Researcher: The target is the bacterial cytochrome c biogenesis protein TlpA: MKLFSFLGLMGILAFSTVNAQSVETVKYEALHDKIANYKDQVVVVNFWATWCAPCVEEIPAFMEINEKYKDNPNFKMLLVSLDRPKIIDKVKKFMLDNKINTEVVLLDDTKRMNEWIPSFDPKWAGNIPVTIIYNKGEKKVFHDQAMTKFELEDYITEYLN

The starting binder is a nanobody: EVQLVESGGGVVQPGGSLRLSCAASGFTLYLYMNYWYRQAAGIERELIASIGFIGFANYVDSVKGRFTISRDNSENTMYLQMNSLRAEDTGLYYCASVLKGGANVKTEEIDYWGQGTLVTVSS

This is the structural model for those sequences.
């Protein structure tokens, strides 16, 4: 009786994990430095969190505007998550589910809120969403409510060449 | 059922202290902007303090250094510690909550109001 060993080709099904976008965790000084690195651009900085319903509601409008302007070398969008670092995997999953492909950082500086909130704008009451728009390193817009697509586009086209 | 219920009001002499509480039911306080307002006789309600989603507190100039807003998320309750009370602090104190709040929130934009608790500062 002859035993034929068939070595079956075990195809390794690589689970195609969609590589989650990297989210840098920063303190507020590094966030200011990151914004300053875009000194030749119109920079939209949006503060949000996964648990913030009005933040989540406005994100599709921001993604539409980002898709429209992302290839303009004078335009940059930066989303700043206020989620706690321990749930960063929830932040990354939220980004995948909502097709967020902008730069996202996590601001982990809750013990120094009395320093960093006024450092972005003295009128900030500690609410989110907040959108700040810089042109060539200068703050031009502080918007402390959810923003429509048309409001956002009106602000940025004022400064885009 | 959504409710905000204030307590802790009373009569106190100038220089005295009171601690107000605002207990929320039917919603989660820290998902909202939360405020203390006061209303003196013949005056519209005025904002005096706010506490944001992550705990950032803000005050009008007339109460800075004397009043402290705080929130206990496990008890779903916020507080106003009032020290060095003055006669002009007399009024009806309201807590308020709004989902879409900011620096310029108007009273008609508030989602939930408490019933008010009376503070009387008299010599």
């Amino acid at each position: 009786m002859k035993l034929f060993s068939f070595l079956g080709l075990m195809g390794i099904l690589a689970f195609s994990t969609v590589n989650a976008q990297s989210v840098e965790t920063v303190k507020y000084e590094a966030l200011h430095d990151k914004i300053a690195n875009y000194k030749d651009q119109v920079v939209v900085v949006n503060f949000w969190a996964t648990w913030c319903a009005p933040c989540v509601e406005e994100i599709p409008a921001f993604m539409e505007i980002n898709e429209k302007y992302k290839d303009n070398p004078n335009f940059k969008m930066l989303l700043v998550s206020l989620d706690r670092p321990k749930i960063i995997d929830k932040v990354k999953k939220f980004m995948l589910d909502n097709k967020i492909n902008t730069e996202v950082v996590l601001l982990d500086d809750t013990k120094r809120m009395n320093e960093w909130i006024p450092s972005f704008d003295p009128k900030w009451a500690g609410n989110i969403p907040v959108t700040i728009i810089y042109n060539k390193g200068e703050k031009k817009v502080f918007h402390d409510q959810a923003m429509t697509k048309f409001e956002l586009e009106d602000y940025i086209t004022e400064y885009l060449n | 059922e959504v409710q905000l219920v204030e307590s802790g009001g009373g009569v106190v002499q100038p220089g005295g202290s009171l601690r107000l509480s605002c207990a929320a039911s039917g919603f989660t306080l820290y998902l909202y902007m939360n405020y203390w307002y006061r209303q003196a006789a013949g005056i519209e309600r005025e904002l005096i303090a706010s506490i944001g989603f992550i705990g950032f507190a803000n005050y009008v100039d007339s109460v800075k250094g004397r009043f402290t807003i705080s929130r206990d998320n496990s008890e779903n309750t916020m507080y106003l510690q009032m020290n060095s009370l003055r006669a002009e602090d007399t009024g009806l104190y309201y807590c308020a909550s709004v989902l879409k709040g900011g620096a310029n929130v108007k009273t008609e934009e508030i989602d939930y109001w408490g019933q008010g608790t009376l503070v009387t500062v008299s010599s």

Where do they meet?

Modeller: Numbering each chain sequentially, without an antibody scheme, the binder's CDR1 touches target W51, A125 and N127. CDR2 covers target W51, L82, the helix around M113 and the loop from A125 to I128. CDR3 reaches target P54, E57, N127 and D144. All structures and binding effects here are computed, not measured.

Researcher: In CDR3, K100 rests on target P54 and forms a salt bridge with E57. Does K100H leave affinity intact?

Modeller: No, predicted affinity drops. No reliable pose emerges, so the cause is uncertain; the ring may fit poorly here.

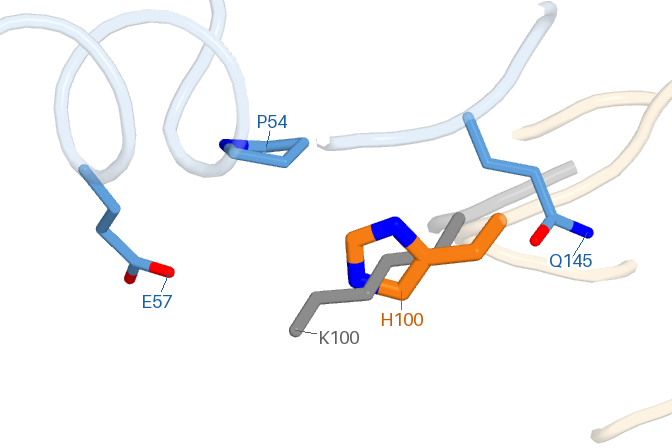
K100H near target P54, E57 and Q145, with the old side chain gray, the new one orange and target residues blue. Only one of the repeated predictions is pictured each time, with dashes for its possible hydrogen bonds; the text goes by what most predictions agree on, which may be fewer bonds.

Researcher: In CDR2, F56 lies against target M113, N114, I117, P118, A125 and G126. Does F56R weaken binding?

Modeller: Yes, sharply, according to the prediction. Arginine cannot be placed with confidence, but this largely nonpolar pocket probably resists a buried charge.

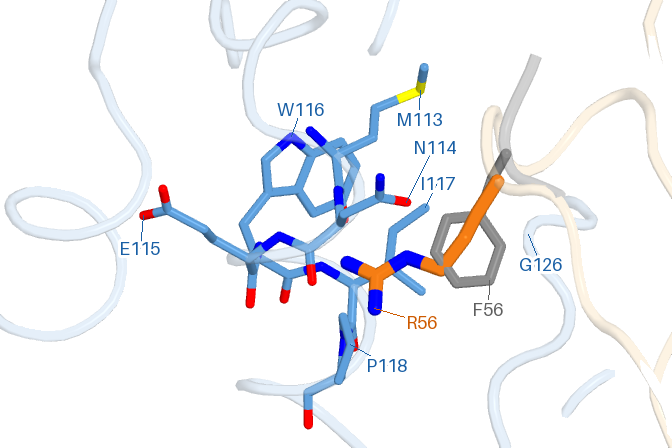
F56R laid onto the earlier pose, near target M113, I117 and P118.

Researcher: The backbone of A103, in CDR3, hydrogen-bonds to target D144. Does A103L strengthen or weaken the complex?

Modeller: It weakens the modelled complex. There is no dependable pose, though leucine's bulk might disturb that backbone contact.

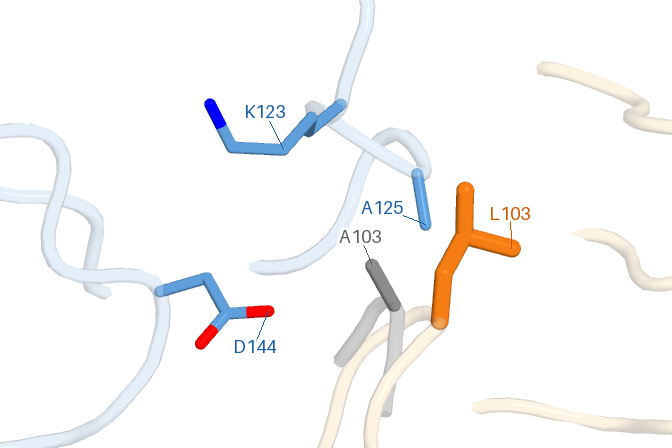
A103L near target K123, A125 and D144.

Researcher: N58, in CDR2, has no lasting target contact. If N58K were the only difference, would binding remain the same?

Modeller: No, it is predicted to increase, making this the running best. Lysine hydrogen-bonds to the backbone of target P122 and K123, so engaging that loop probably helps.

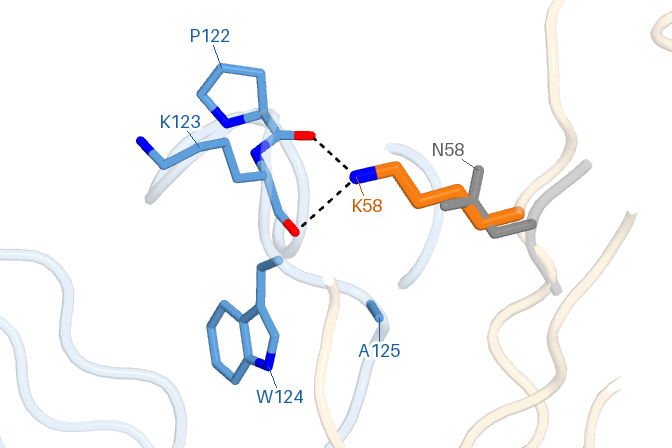
N58K near target P122, K123 and A125.

Researcher: G101, in CDR3, makes a backbone hydrogen bond to target N127. Would G101Y be preferred over the running best?

Modeller: No, the running best is predicted to bind far better. The variant has no trustworthy pose; this close approach may need glycine's small size or flexibility.

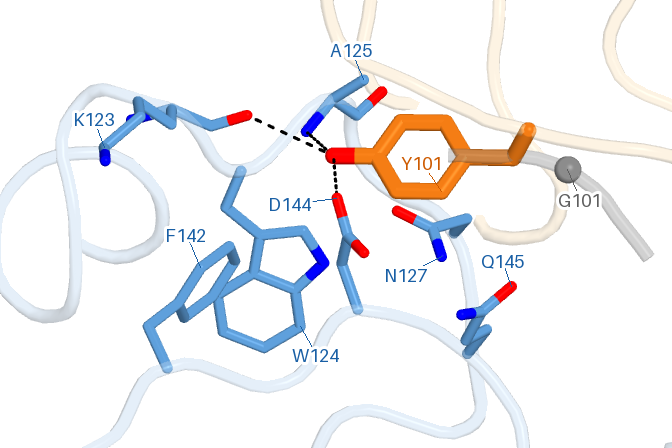
G101Y near target N127, D144 and Q145.

Researcher: I54, in CDR2, now touches target M113 and W116. What would you expect from I54L?

Modeller: Expect stronger binding, probably, and the substitution is carried forward. Leucine keeps both partners. Binder L31 gains contact with target W51, and binder F53 with target L82, while binder K58 loses its bond to K123. The different branching may let neighbours settle more snugly.

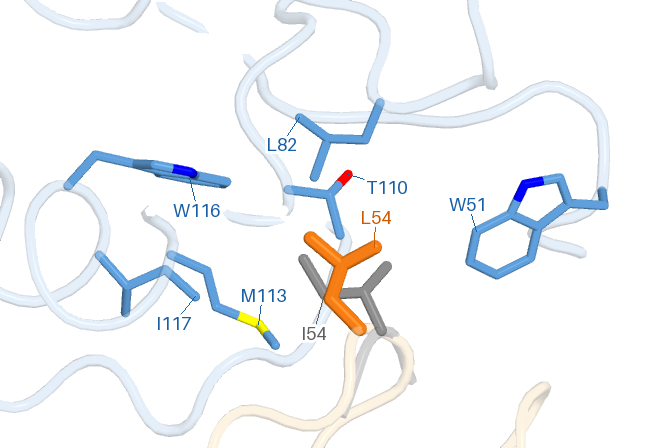
I54L near target W51, L82, M113 and W116.

Researcher: Binder K100 still touches target P54 and pairs with E57. Does K100D leave affinity intact?

Modeller: Predicted affinity actually increases, giving a new running best. Aspartate contacts target P54, Q145 and A146, hydrogen-bonding through its backbone to Q145 and through its side chain to the backbone of A146. These bonds apparently outweigh losing both the salt bridge and binder A103's bond to D144.

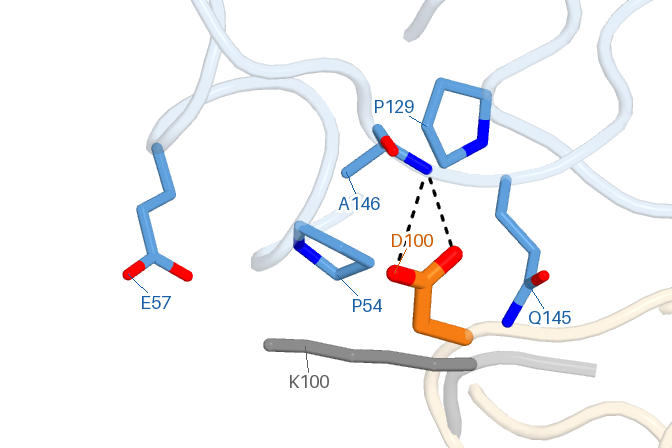
K100D near target P54, E57, Q145 and A146.

Researcher: G52, in CDR2, only grazes target A125 and G126. Does G52Y weaken binding?

Modeller: Yes, computed binding falls steeply. No convincing pose results, and there is probably no room for a ring against that loop.

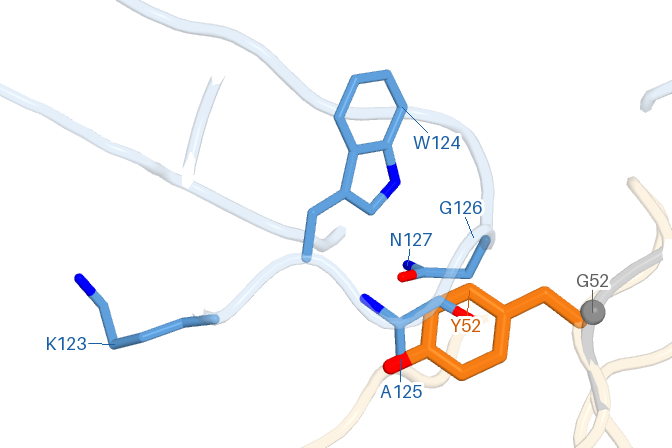
G52Y laid onto the earlier pose, near target A125, G126 and N127.

Researcher: Binder K58 currently bonds to the backbone of target P122 and leans on A125. Does K58L strengthen or weaken the complex?

Modeller: Neither appreciably, in the prediction, so lysine stays. Leucine retains only the A125 contact, suggesting that nonpolar packing can serve about as well without the hydrogen bond.

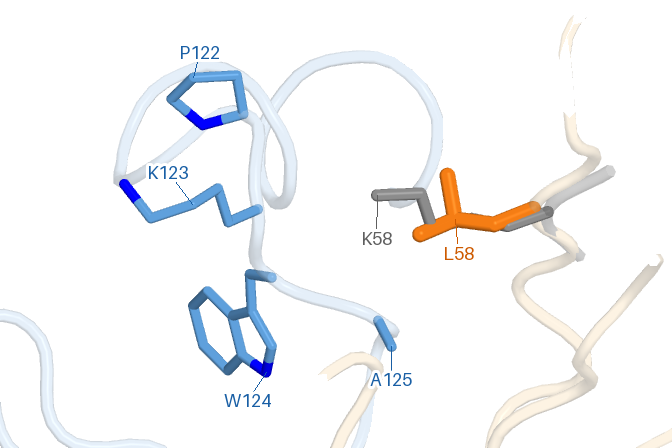
K58L near target P122 and A125.

Researcher: Binder F56 still sits between the target's M113 helix and A125 loop. If F56W were the only difference, would binding remain the same?

Modeller: No, it is predicted to decrease greatly. Tryptophan adds a hydrogen bond to target N114 but loses P118, while binder L54 and K58 lose their packing against W116 and A125, respectively. The larger ring probably unseats its neighbours.

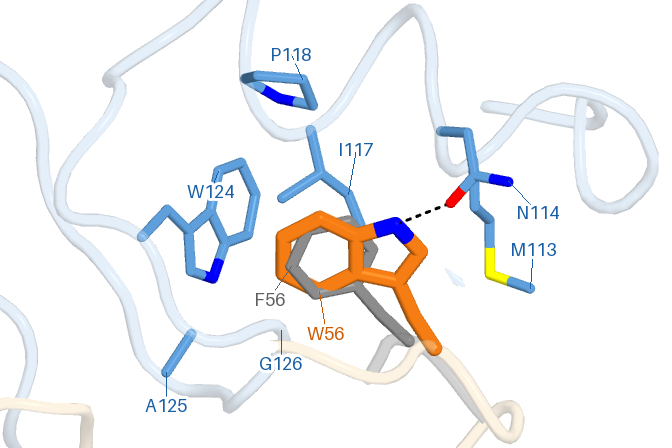
F56W near target M113, N114, I117 and P118.

Researcher: F53, in CDR2, contacts target W51, L82 and I128. Would F53L be preferred over the running best?

Modeller: No; neither is predicted to bind better, so phenylalanine stays. Leucine touches target W51 and N127, and binder L31 loses W51. The aromatic ring seems dispensable.

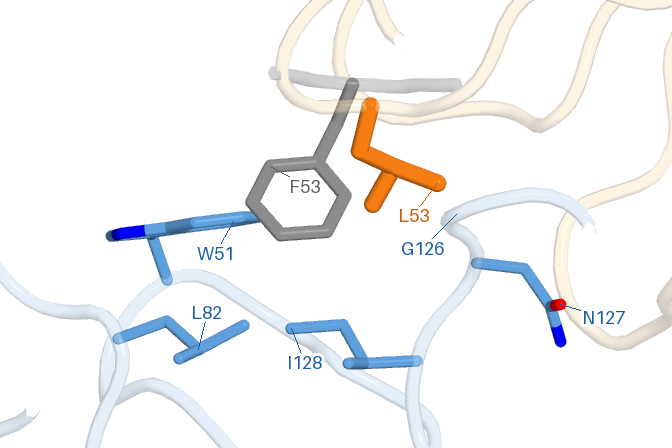
F53L near target W51, L82, N127 and I128.

Researcher: Starting from those same phenylalanine contacts, what would you expect from F53Q?

Modeller: Expect stronger binding, probably; this becomes the running best. Glutamine touches only target W51, while binder L54 gains W51 and L82 and gives up W116. The benefit may come from letting that leucine repack.

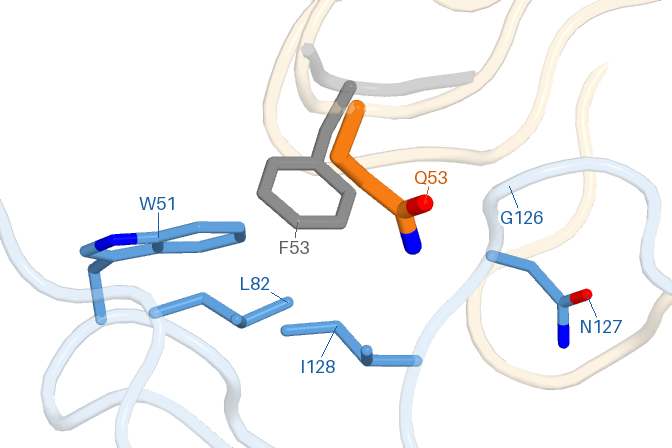
F53Q near target W51, L82 and I128.

Researcher: E109, in CDR3, just brushes target Q145. Does E109K leave affinity intact?

Modeller: Yes, predicted affinity is about the same, and the substitution is not kept. Lysine finds no stable partner. Binder Q53 gains a hydrogen bond to the backbone of target I128, while binder D100 loses its bond to Q145. Charge at this peripheral position seems to matter little.

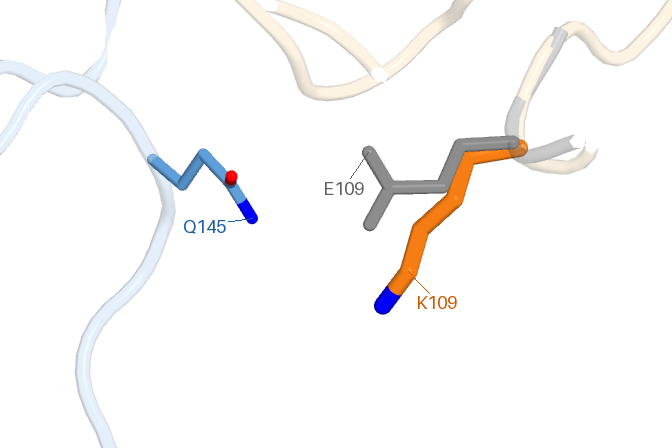
E109K near target Q145.

Researcher: Binder F56 spans the target pocket lined by M113, I117, P118 and A125. Does F56S weaken binding?

Modeller: Yes, the predicted loss is large. Serine hydrogen-bonds to the backbone of target A125, but the ring's packing disappears and neighbouring contacts shift, with binder L54 trading M113 for I117. Alongside arginine and tryptophan, this suggests a pocket selective for both size and nonpolar character.

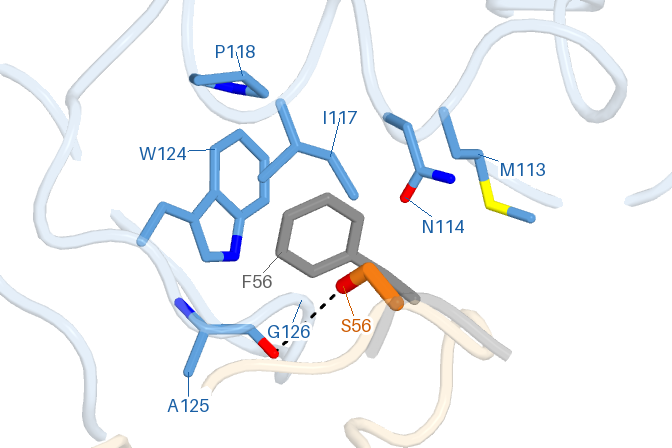
F56S near target M113, I117, P118 and A125.

Researcher: Binder G101 retains its backbone bond to target N127. Does G101E strengthen or weaken the complex?

Modeller: It greatly weakens the modelled complex. Glutamate merely skims target N127, D144 and Q145, and the backbone bond is gone. Binder D100 also loses its bond to Q145, and binder M33 its contact with A125. As with tyrosine, a side chain probably pushes CDR3 out of place.

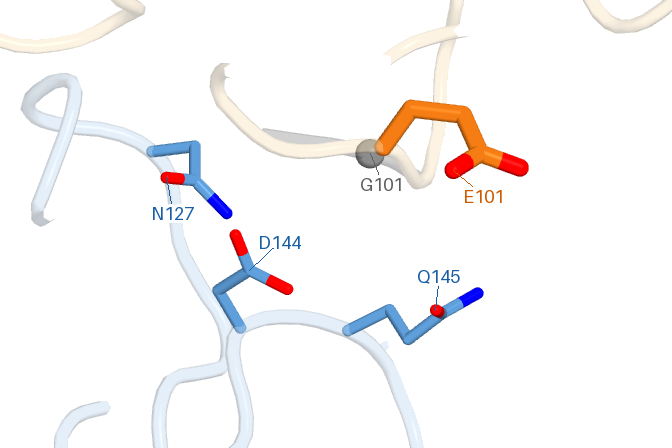
G101E near target N127, D144 and Q145.

Researcher: Which design comes out best overall?

Modeller: F53Q+I54L+N58K+K100D, which has a confidently modelled interface and is predicted to bind far better than the start: EVQLVESGGGVVQPGGSLRLSCAASGFTLYLYMNYWYRQAAGIERELIASIGQLGFAKYVDSVKGRFTISRDNSENTMYLQMNSLRAEDTGLYYCASVLDGGANVKTEEIDYWGQGTLVTVSS

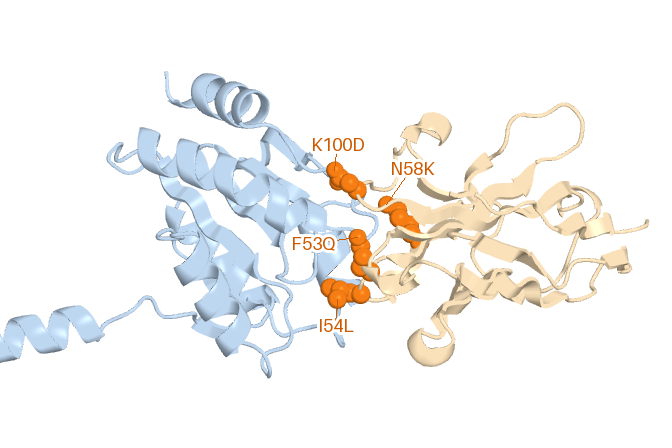
The final complex, with the target pale blue, the binder pale orange and the side chains of F53Q+I54L+N58K+K100D as orange spheres.

Researcher: What does this target want from a binder?

Modeller: In CDR2, the predictions favor phenylalanine at 56, between the target's helix and loop, and leucine at 54, against target W51, L82 and M113. Glutamine is preferred at 53, and either lysine or leucine serves at 58, beside target A125. In CDR3, they favor aspartate at 100, bonding to target Q145 and A146, and glycine at 101, bonding to N127. Binder M33 and L99 add packing, though no variant tests them.

They argue against arginine, tryptophan or serine at 56, histidine at 100, and bulky replacements for binder G52, G101 or A103. At position 56 especially, a new hydrogen bond does not appear to repay a poorer fit.